Designing a minibinder against a Halobacteriales methyltransferase

A surface that mixes small nonpolar residues, exposed backbone and charged side chains poses a chemical problem: a binder must cover it without stripping water from polar groups that then find no partner. Here that surface belongs to methylated-DNA--protein-cysteine methyltransferase, a DNA repair protein from Halobacteriales, and the binder is a helical protein of 94 residues. All structures and binding outcomes below are computed predictions, not experimental measurements.

Target sequence: MDAGIYALASTYLDRYVQLGVAGDRVIDVSFPKDPDEDARDDHPLFERLSAYFEGVEDDFADVAVGLTMPTNQRAVLEKVREVGYGEQVTVETLTRMTPGLDADEEADRQLARTALAENPVPLLVPDHCVRDAPSGAPPDVEQKLRSLEGL

Starting binder: SEEALARAVRDEGITLAQLERLVLDLIEALMGYSESQVDAYIEIAERGLERLEAAERRAGDRNPAAREAARNKAGVVRILLRQLRRHQARIRNQ

Predicted complex (target, then binder):
């Protein structure tokens, strides 16, 4: 897959879904009102994204992502990917699920919140399924993704 | 490093794979950078992007392989810039 920026218009979001691709992985997802002027429109994932916005269940668990972030934060986001379509967890539960973190420690719950806020690939790593928590997506996008999945 | 990124974006012979590896390493380390480091990386990346966009324009339709190579490298630098600017904004909100 050619490196660079890809964008799909989403009527549901009233935004584009913009993918940054490097090393044959999606390493960046954003939701701009206007796409990067060099954005391509032919990423294979776009058929699945179009269906997802029409209500077809997809958790994107098989999509190759690159979580280029510190090891403990990456571990949190890897556990977010285990949360199924239409399911949700609390930050406390997510922290408990994450190897190397202690959910009884405020610092570790804060590390989990930081990982969610810093999520470079929201939607594909479904931070919108973590209740009462930050997201890497804009608030309006997070809410629409939650609504789409019945959360 | 700042020097490594500056050399990479000036080096017209750098491969896409080499640039991708450097950018991924920088993004992974990003959370540990100070505001002054992030500002410096942004300036270097912006200048590098200008060079790559100029290279893409110079190649034009006459040299489609060179145009596509420059376009792909520019795309990788744009991803880095997005991450740098996001982190810069976060630092300034603290």
């Amino acid at each position: 897959m050619d490196a660079g920026i890809y964008a799909l218009a989403s009527t549901y979001l009233d935004r584009y879904v913009q993918l940054g691709v490097a090393g044959d992985r999606v390493i960046d997802v954003s939701f701009p009102k206007d796409p990067d002027e060099d954005a391509r429109d032919d990423h294979p994932l776009f058929e699945r994204l179009s269906a997802y916005f029409e209500g077809v269940e997809d958790d994107f668990a098989d999509v190759a992502v690159g979580l280029t972030m510190p090891t403990n934060q990456r571990a949190v986001l890897e556990k977010v990917r285990e949360v199924g379509y239409g399911e949700q967890v609390t930050v406390e539960t997510l922290t408990r699920m994450t190897p190397g973190l202690d959910a009884d420690e405020e610092a570790d719950r804060q590390l989990a919140r930081t990982a969610l806020a810093e999520n470079p690939v929201p939607l594909l790593v479904p931070d919108h399924c973590v209740r009462d928590a930050p997201s890497g997506a804009p608030p309006d996008v997070e809410q629409k993704l939650r609504s789409l999945e019945g959360l | 490093s700042e020097e490594a990124l500056a050399r990479a974006v000036r080096d017209e012979g750098i491969t896409l794979a080499q640039l991708e590896r450097l950018v991924l390493d920088l993004i992974e380390a990003l959370m540990g950078y100070s505001e002054s480091q992030v500002d410096a990386y942004i300036e270097i990346a912006e200048r590098g992007l200008e060079r790559l966009e100029a290279a893409e324009r110079r190649a034009g339709d006459r040299n489609p392989a060179a145009r596509e190579a420059a376009r792909n490298k520019a795309g990788v630098v744009r991803i880095l810039l997005r991450q740098l600017r996001r982190h810069q904004a976060r630092i300034r909100n603290q």

Each mutant is made from the best binder so far, called the reference, and compared with it.

1. Binder Arg82, on helix 4, forms a salt bridge with target Asp28 and a hydrogen bond with target Ser30. Mutating Arg82 to Met is predicted to boost binding, and this mutant becomes the reference. Methionine packs against target Ile5 and Asp28, while binder Arg86 takes over the salt bridge. Nonpolar packing with the acid still paired plausibly outweighs contacts lost elsewhere.

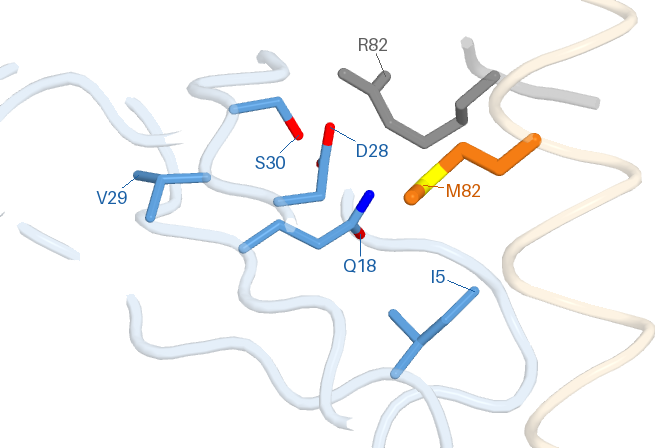
Arg82 to Met, with the old side chain gray, the new one orange, and target residues including Ile5, Asp28 and Ser30 blue. Here and below, any dashes link polar atoms that lie close in one sampled model; a bond that most other predictions lack is treated as absent in the text.

2. Glu20 to Met changes a helix 2 residue that rests on target Ala22 and hydrogen bonds to the backbone of target Gly23. Predicted affinity decreases, so Glu20 stays. Methionine touches both residues without making the hydrogen bond, though this alone may not explain the result.

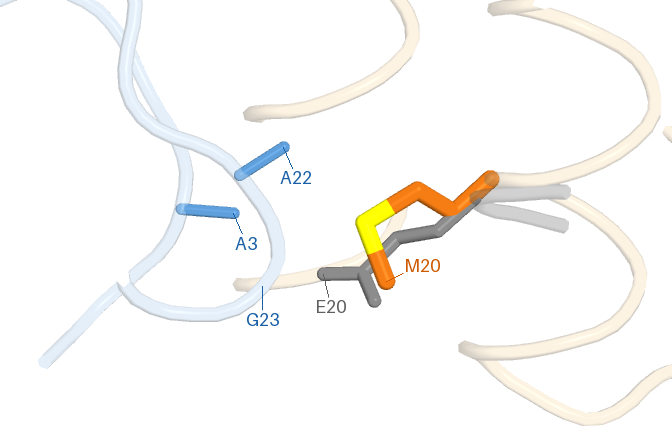
Glu20 to Met beside target Ala22 and Gly23.

3. Met82 to Lys replaces the side chain lying against target Ile5 and Asp28. The mutant is predicted to bind much more weakly and is dropped. Lysine recovers the original arginine's polar contacts but leaves Ile5, which suggests that nonpolar packing matters more here than charge pairing.

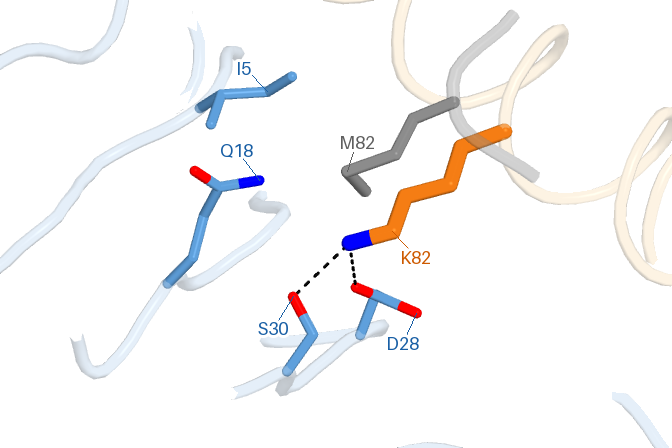
Met82 to Lys near target Ile5, Asp28 and Ser30.

4. Binder Leu24, on helix 2, sits against target Ile27 and Thr68. The predicted effect of Leu24 to His is strongly negative, and leucine is kept. Histidine retains only the Thr68 contact, and its polar ring is probably a poor neighbour for the target's isoleucine.

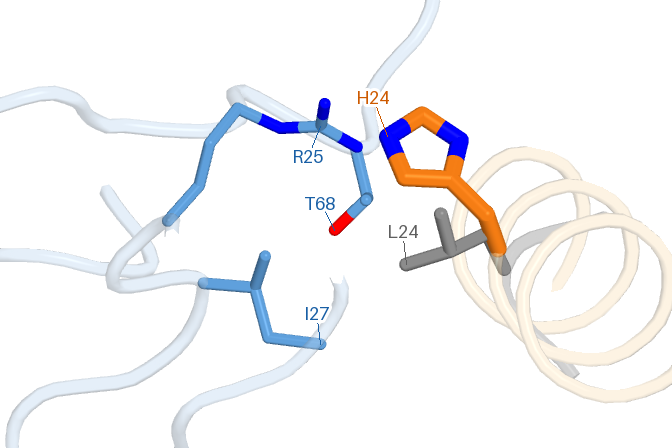
Leu24 to His with target Arg25, Ile27 and Thr68.

5. Ile79 to Met alters a helix 4 residue nestled against target Gly4, Gly20, Val21 and Ile27. Predicted affinity falls sharply, leaving the reference unchanged. Methionine touches only Gly4 and Ile27 of that group. Glycines leave a shallow surface, which a compact, branched side chain may fit better than a long, flexible one.

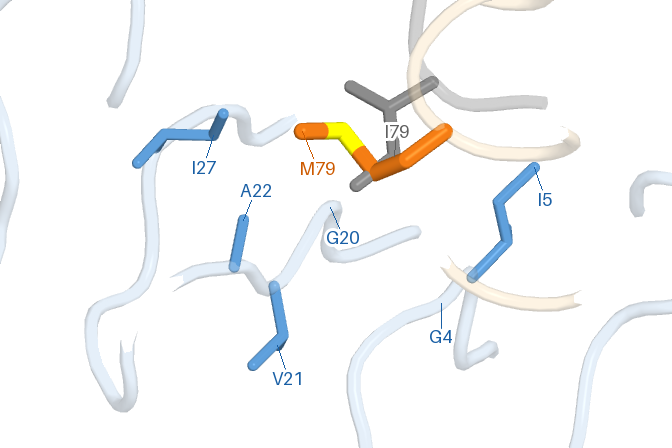
Ile79 to Met among target Gly4, Gly20, Val21 and Ile27.

6. Glu20 to Gln removes the charge from the residue contacting target Ala22 and Gly23. This is predicted to diminish binding and is not kept. Glutamine preserves the backbone hydrogen bond but loses the Ala22 packing, so that bond by itself seems insufficient.

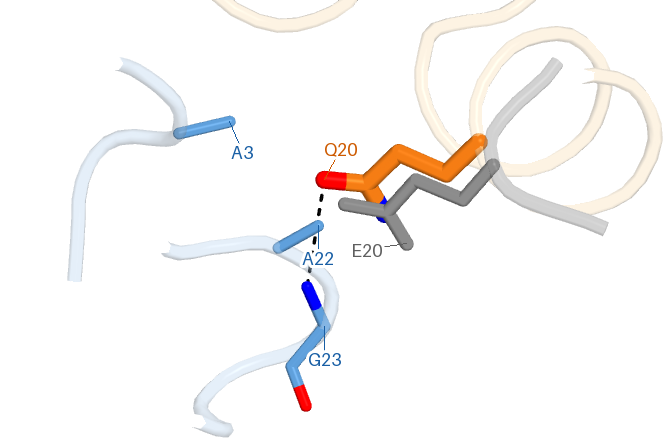
Glu20 to Gln beside target Ala22 and Gly23.

7. Ile79 to Ala shortens the side chain covering target Gly4, Gly20, Val21 and Ile27. Binding is predicted to be far weaker, and isoleucine stays. The mutant cannot be placed reliably on the target, so its contacts are unknown. A lone methyl group presumably leaves too much of the patch uncovered.

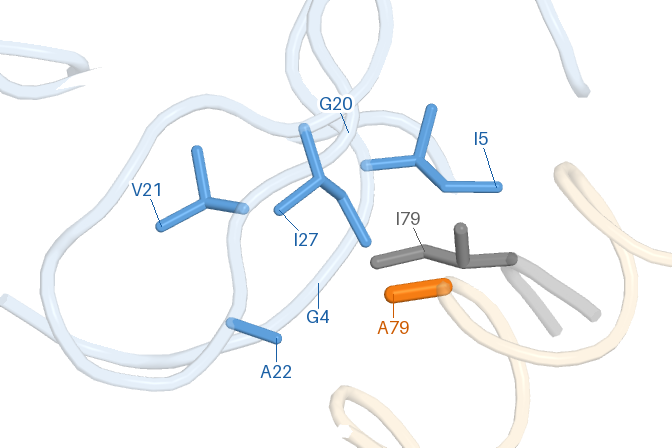
Ile79 to Ala with target Gly4, Gly20, Val21 and Ile27.

8. In the reference, binder Arg71 on helix 4 forms a salt bridge with target Asp2. Arg71 to Tyr has a negative predicted effect and is set aside. Tyrosine leans on Asp2 and hydrogen bonds to target Arg40, which apparently does not repay the lost charge pair.

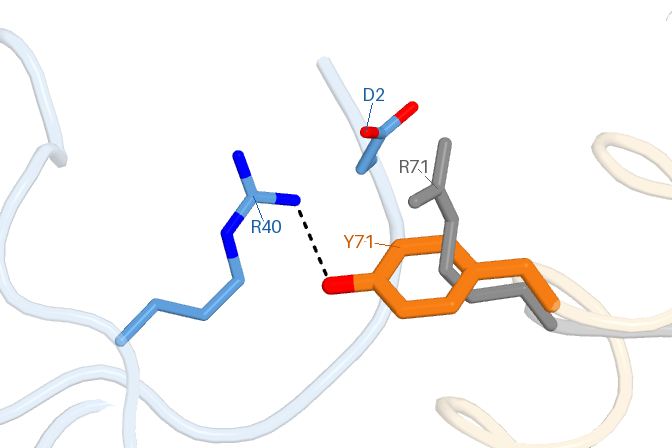
Arg71 to Tyr near target Asp2 and Arg40.

9. Binder Ile27, on helix 2, only grazes target Thr68 and the target's own Ile27. With the mutation Ile27 to Asp, predicted affinity drops steeply, so the reference stands. Aspartate hydrogen bonds to Thr68, but binder Gln83 loses its bond to target Asp28. Partly burying a negative charge against an acidic target is probably costly.

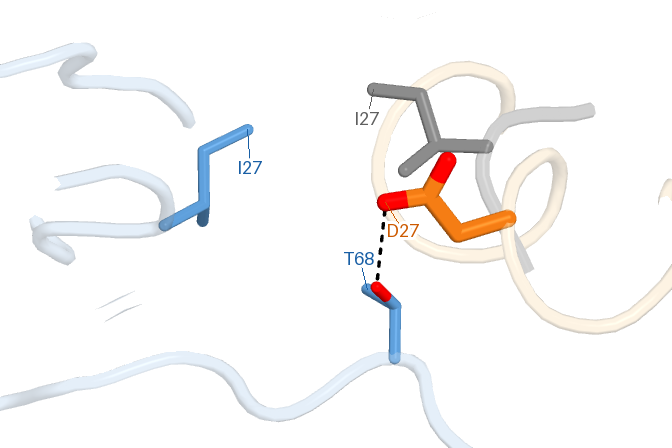
Binder Ile27 to Asp facing target Ile27 and Thr68.

10. Leu24 to Asn puts a small amide where leucine meets target Ile27 and Thr68. The mutant is predicted to bind much more weakly and is discarded. No dependable bound arrangement emerges, but together with histidine, the result suggests that this position needs substantial nonpolar surface.

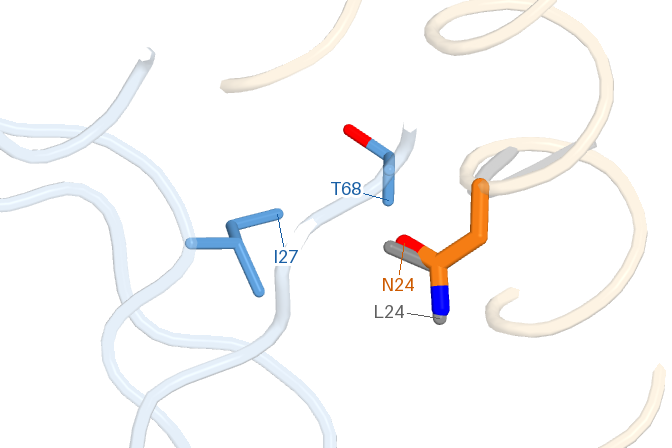
Leu24 to Asn, overlaid on the reference's pose, with target Ile27 and Thr68.

11. Binder Gln83, on helix 4, hydrogen bonds to target Asp28. Gln83 to Arg increases predicted affinity and gives the new reference. Arginine lies against Asp28 and forms a salt bridge with it, while binder Met82 gains contact with target Gln18. Giving the acid a charged partner in place of a neutral one likely accounts for the gain.

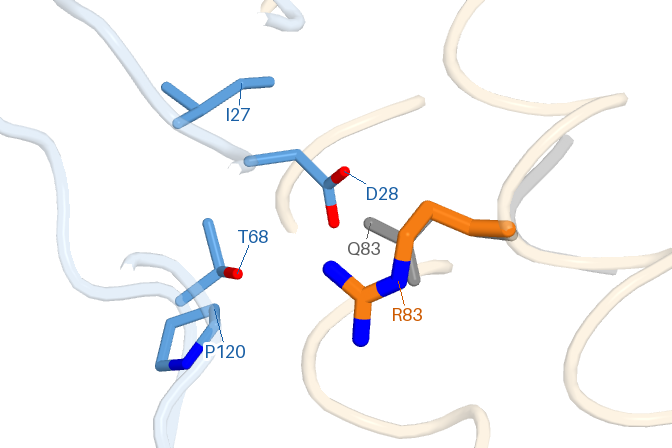
Gln83 to Arg with target Ile27, Asp28 and Thr68.

12. Binder Ile27 to Thr introduces a hydroxyl where isoleucine brushes target Ile27 and Thr68. Predicted binding is essentially unchanged, and the mutation is not adopted. Threonine hydrogen bonds to Thr68, as aspartate does, which points to charge as aspartate's likely problem.

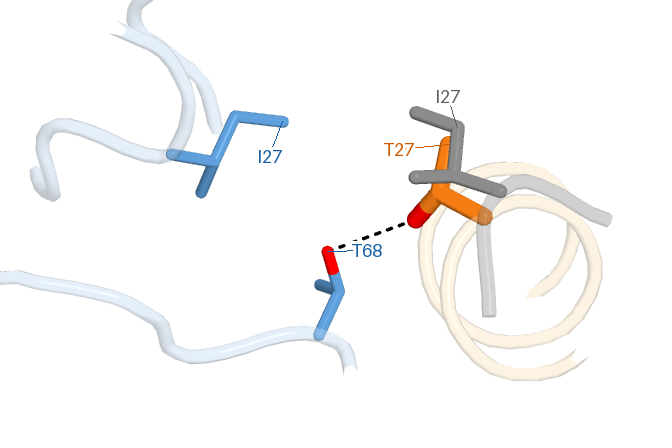
Binder Ile27 to Thr facing target Ile27 and Thr68.

13. Binder Ile27 to Leu moves the branch point of the same side chain, which scarcely reaches target Ile27 and Thr68. This mutant is predicted to bind more tightly and becomes the reference. Leucine settles against Thr68, binder Arg83 gains a hydrogen bond to that threonine, and binder Glu28 pairs with target Arg74. Leucine's shape may let the helices seat better.

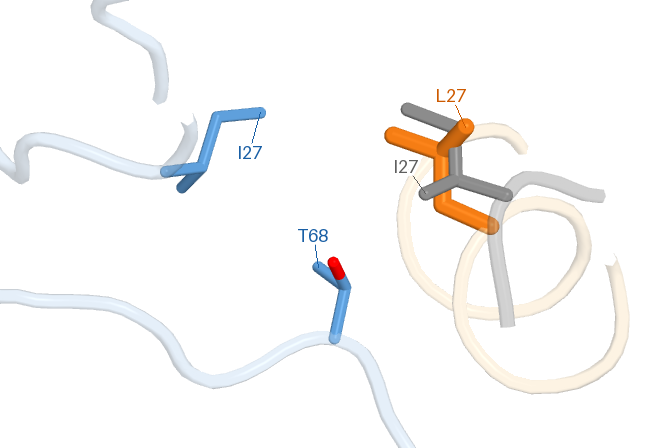
Binder Ile27 to Leu facing target Ile27 and Thr68.

14. Glu28 to Asp shortens a helix 2 residue that touches target Met69 and forms a salt bridge with target Arg74. The predicted effect is neutral, so glutamate remains. Aspartate keeps the salt bridge, contacts target Thr68 and hydrogen bonds to the Met69 backbone. Either acid seems able to serve here.

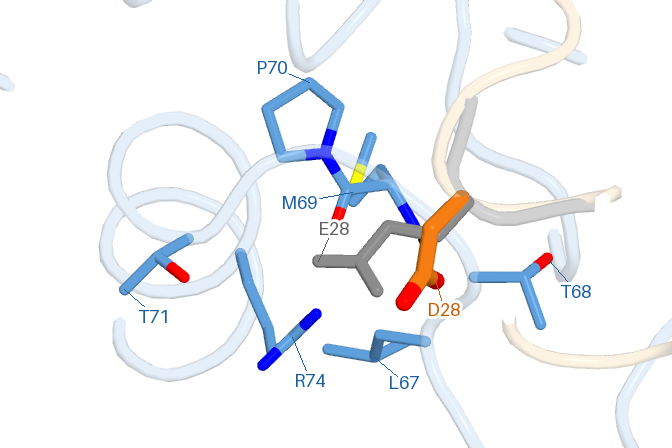
Binder Glu28 to Asp near target Thr68, Met69 and Arg74.

15. Ile79 to His brings a ring to the patch formed by target Gly4, Gly20, Val21 and Ile27. It is predicted to diminish binding greatly and is not carried forward. The modelled complex is too uncertain to read contacts from, but a rigid, polar ring probably suits neither the shape nor the chemistry of this patch.

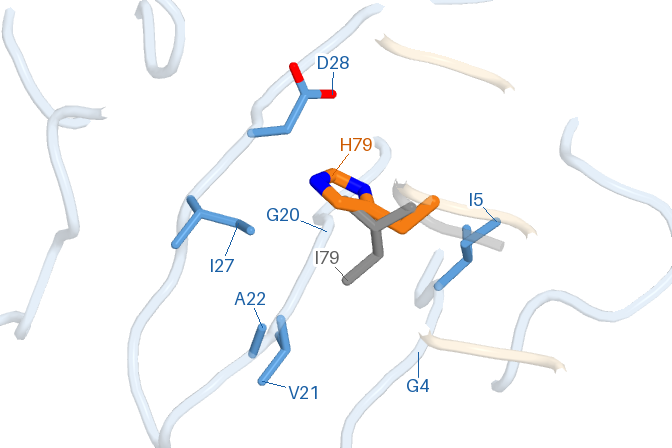
Ile79 to His with target Gly4, Gly20, Val21 and Ile27.

16. Glu20 to Arg reverses the charge of the residue that touches target Ala22 and bonds to the Gly23 backbone. Predicted affinity holds about level, and the reference is retained. Arginine packs against both residues, and binder Arg71 regains a salt bridge with target Asp2. Negative charge appears unnecessary here. The local contacts do not explain why arginine is tolerated while methionine, tested on an earlier reference, is not.

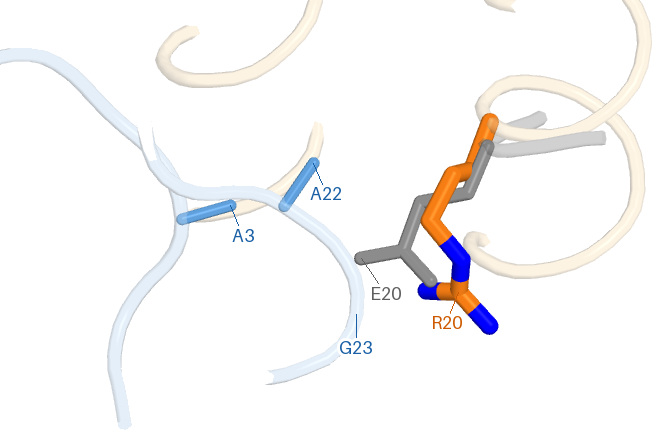
Glu20 to Arg beside target Ala22 and Gly23.

17. Ile79 to Val trims a carbon from the side chain on target Gly4, Gly20, Val21 and Ile27. The mutant is predicted to bind about as tightly as the reference, which stays. Valine gives up Val21 but holds the rest of the patch, probably because it shares isoleucine's nonpolar, beta-branched shape.

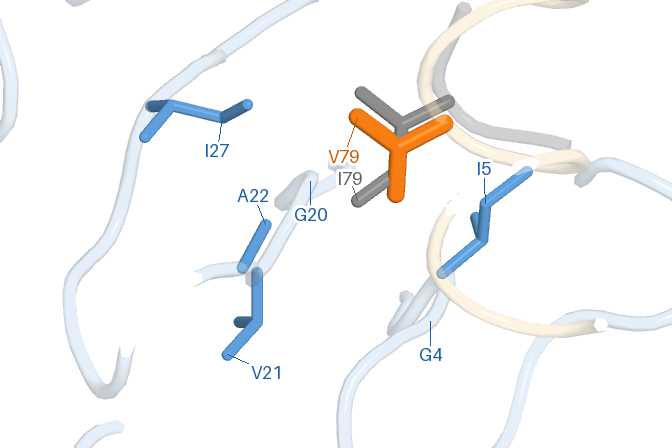
Ile79 to Val among target Gly4, Gly20, Val21 and Ile27.

18. Leu24 to Tyr enlarges a residue that now packs only against target Ile27. Predicted binding hardly moves, so leucine is kept. Tyrosine shifts to target Gly66 and Thr68 and hydrogen bonds to the backbone of target Leu67. Its large ring may supply enough new packing to offset what is lost.

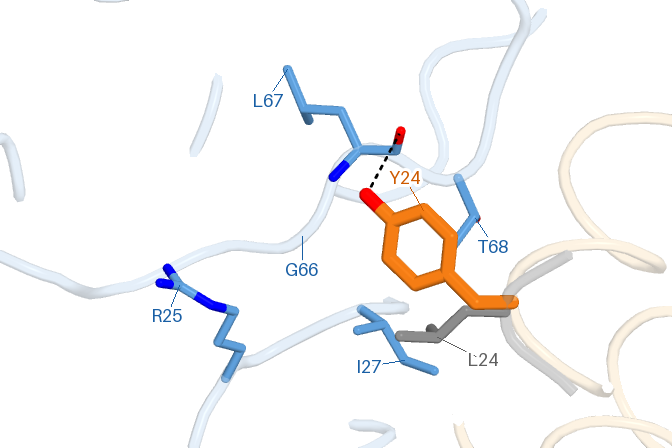
Leu24 to Tyr with target Ile27, Gly66, Leu67 and Thr68.

The best design combines Arg82 to Met, Gln83 to Arg and Ile27 to Leu. It is predicted to bind far more tightly than the starting binder, and its interface is modelled with confidence.

Final binder: SEEALARAVRDEGITLAQLERLVLDLLEALMGYSESQVDAYIEIAERGLERLEAAERRAGDRNPAAREAARNKAGVVRILLMRLRRHQARIRNQ

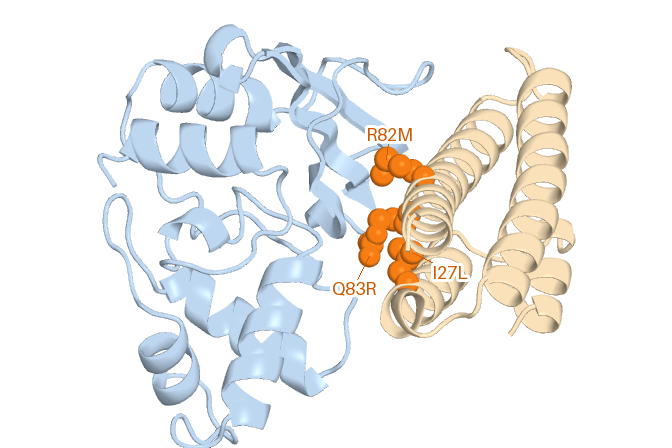
The final complex, with the target pale blue, the binder pale orange, and side chains that differ from the start as orange spheres.

The predictions favor a binder that meets this target with helices 2 and 4, combining well-fitted nonpolar side chains with nearby charge pairs. On helix 4, they favor isoleucine or valine at position 79 over the target's glycine-rich patch, methionine at 82 against target Ile5, and arginine at 83, which joins binder Arg86 at target Asp28. On helix 2, they favor leucine or tyrosine at 24 and leucine at 27 against target Thr68. Either acid at binder position 28 pairs with target Arg74, and glutamate or arginine serves at 20.

The changes to avoid most, by these predictions, are alanine, methionine or histidine at binder position 79, histidine or asparagine at 24, aspartate at 27 and lysine at 82. Methionine or glutamine at 20 and tyrosine at 71 carry smaller but clear predicted costs. A new hydrogen bond or salt bridge is not enough on its own: the favored side chains also preserve or extend the packing around them.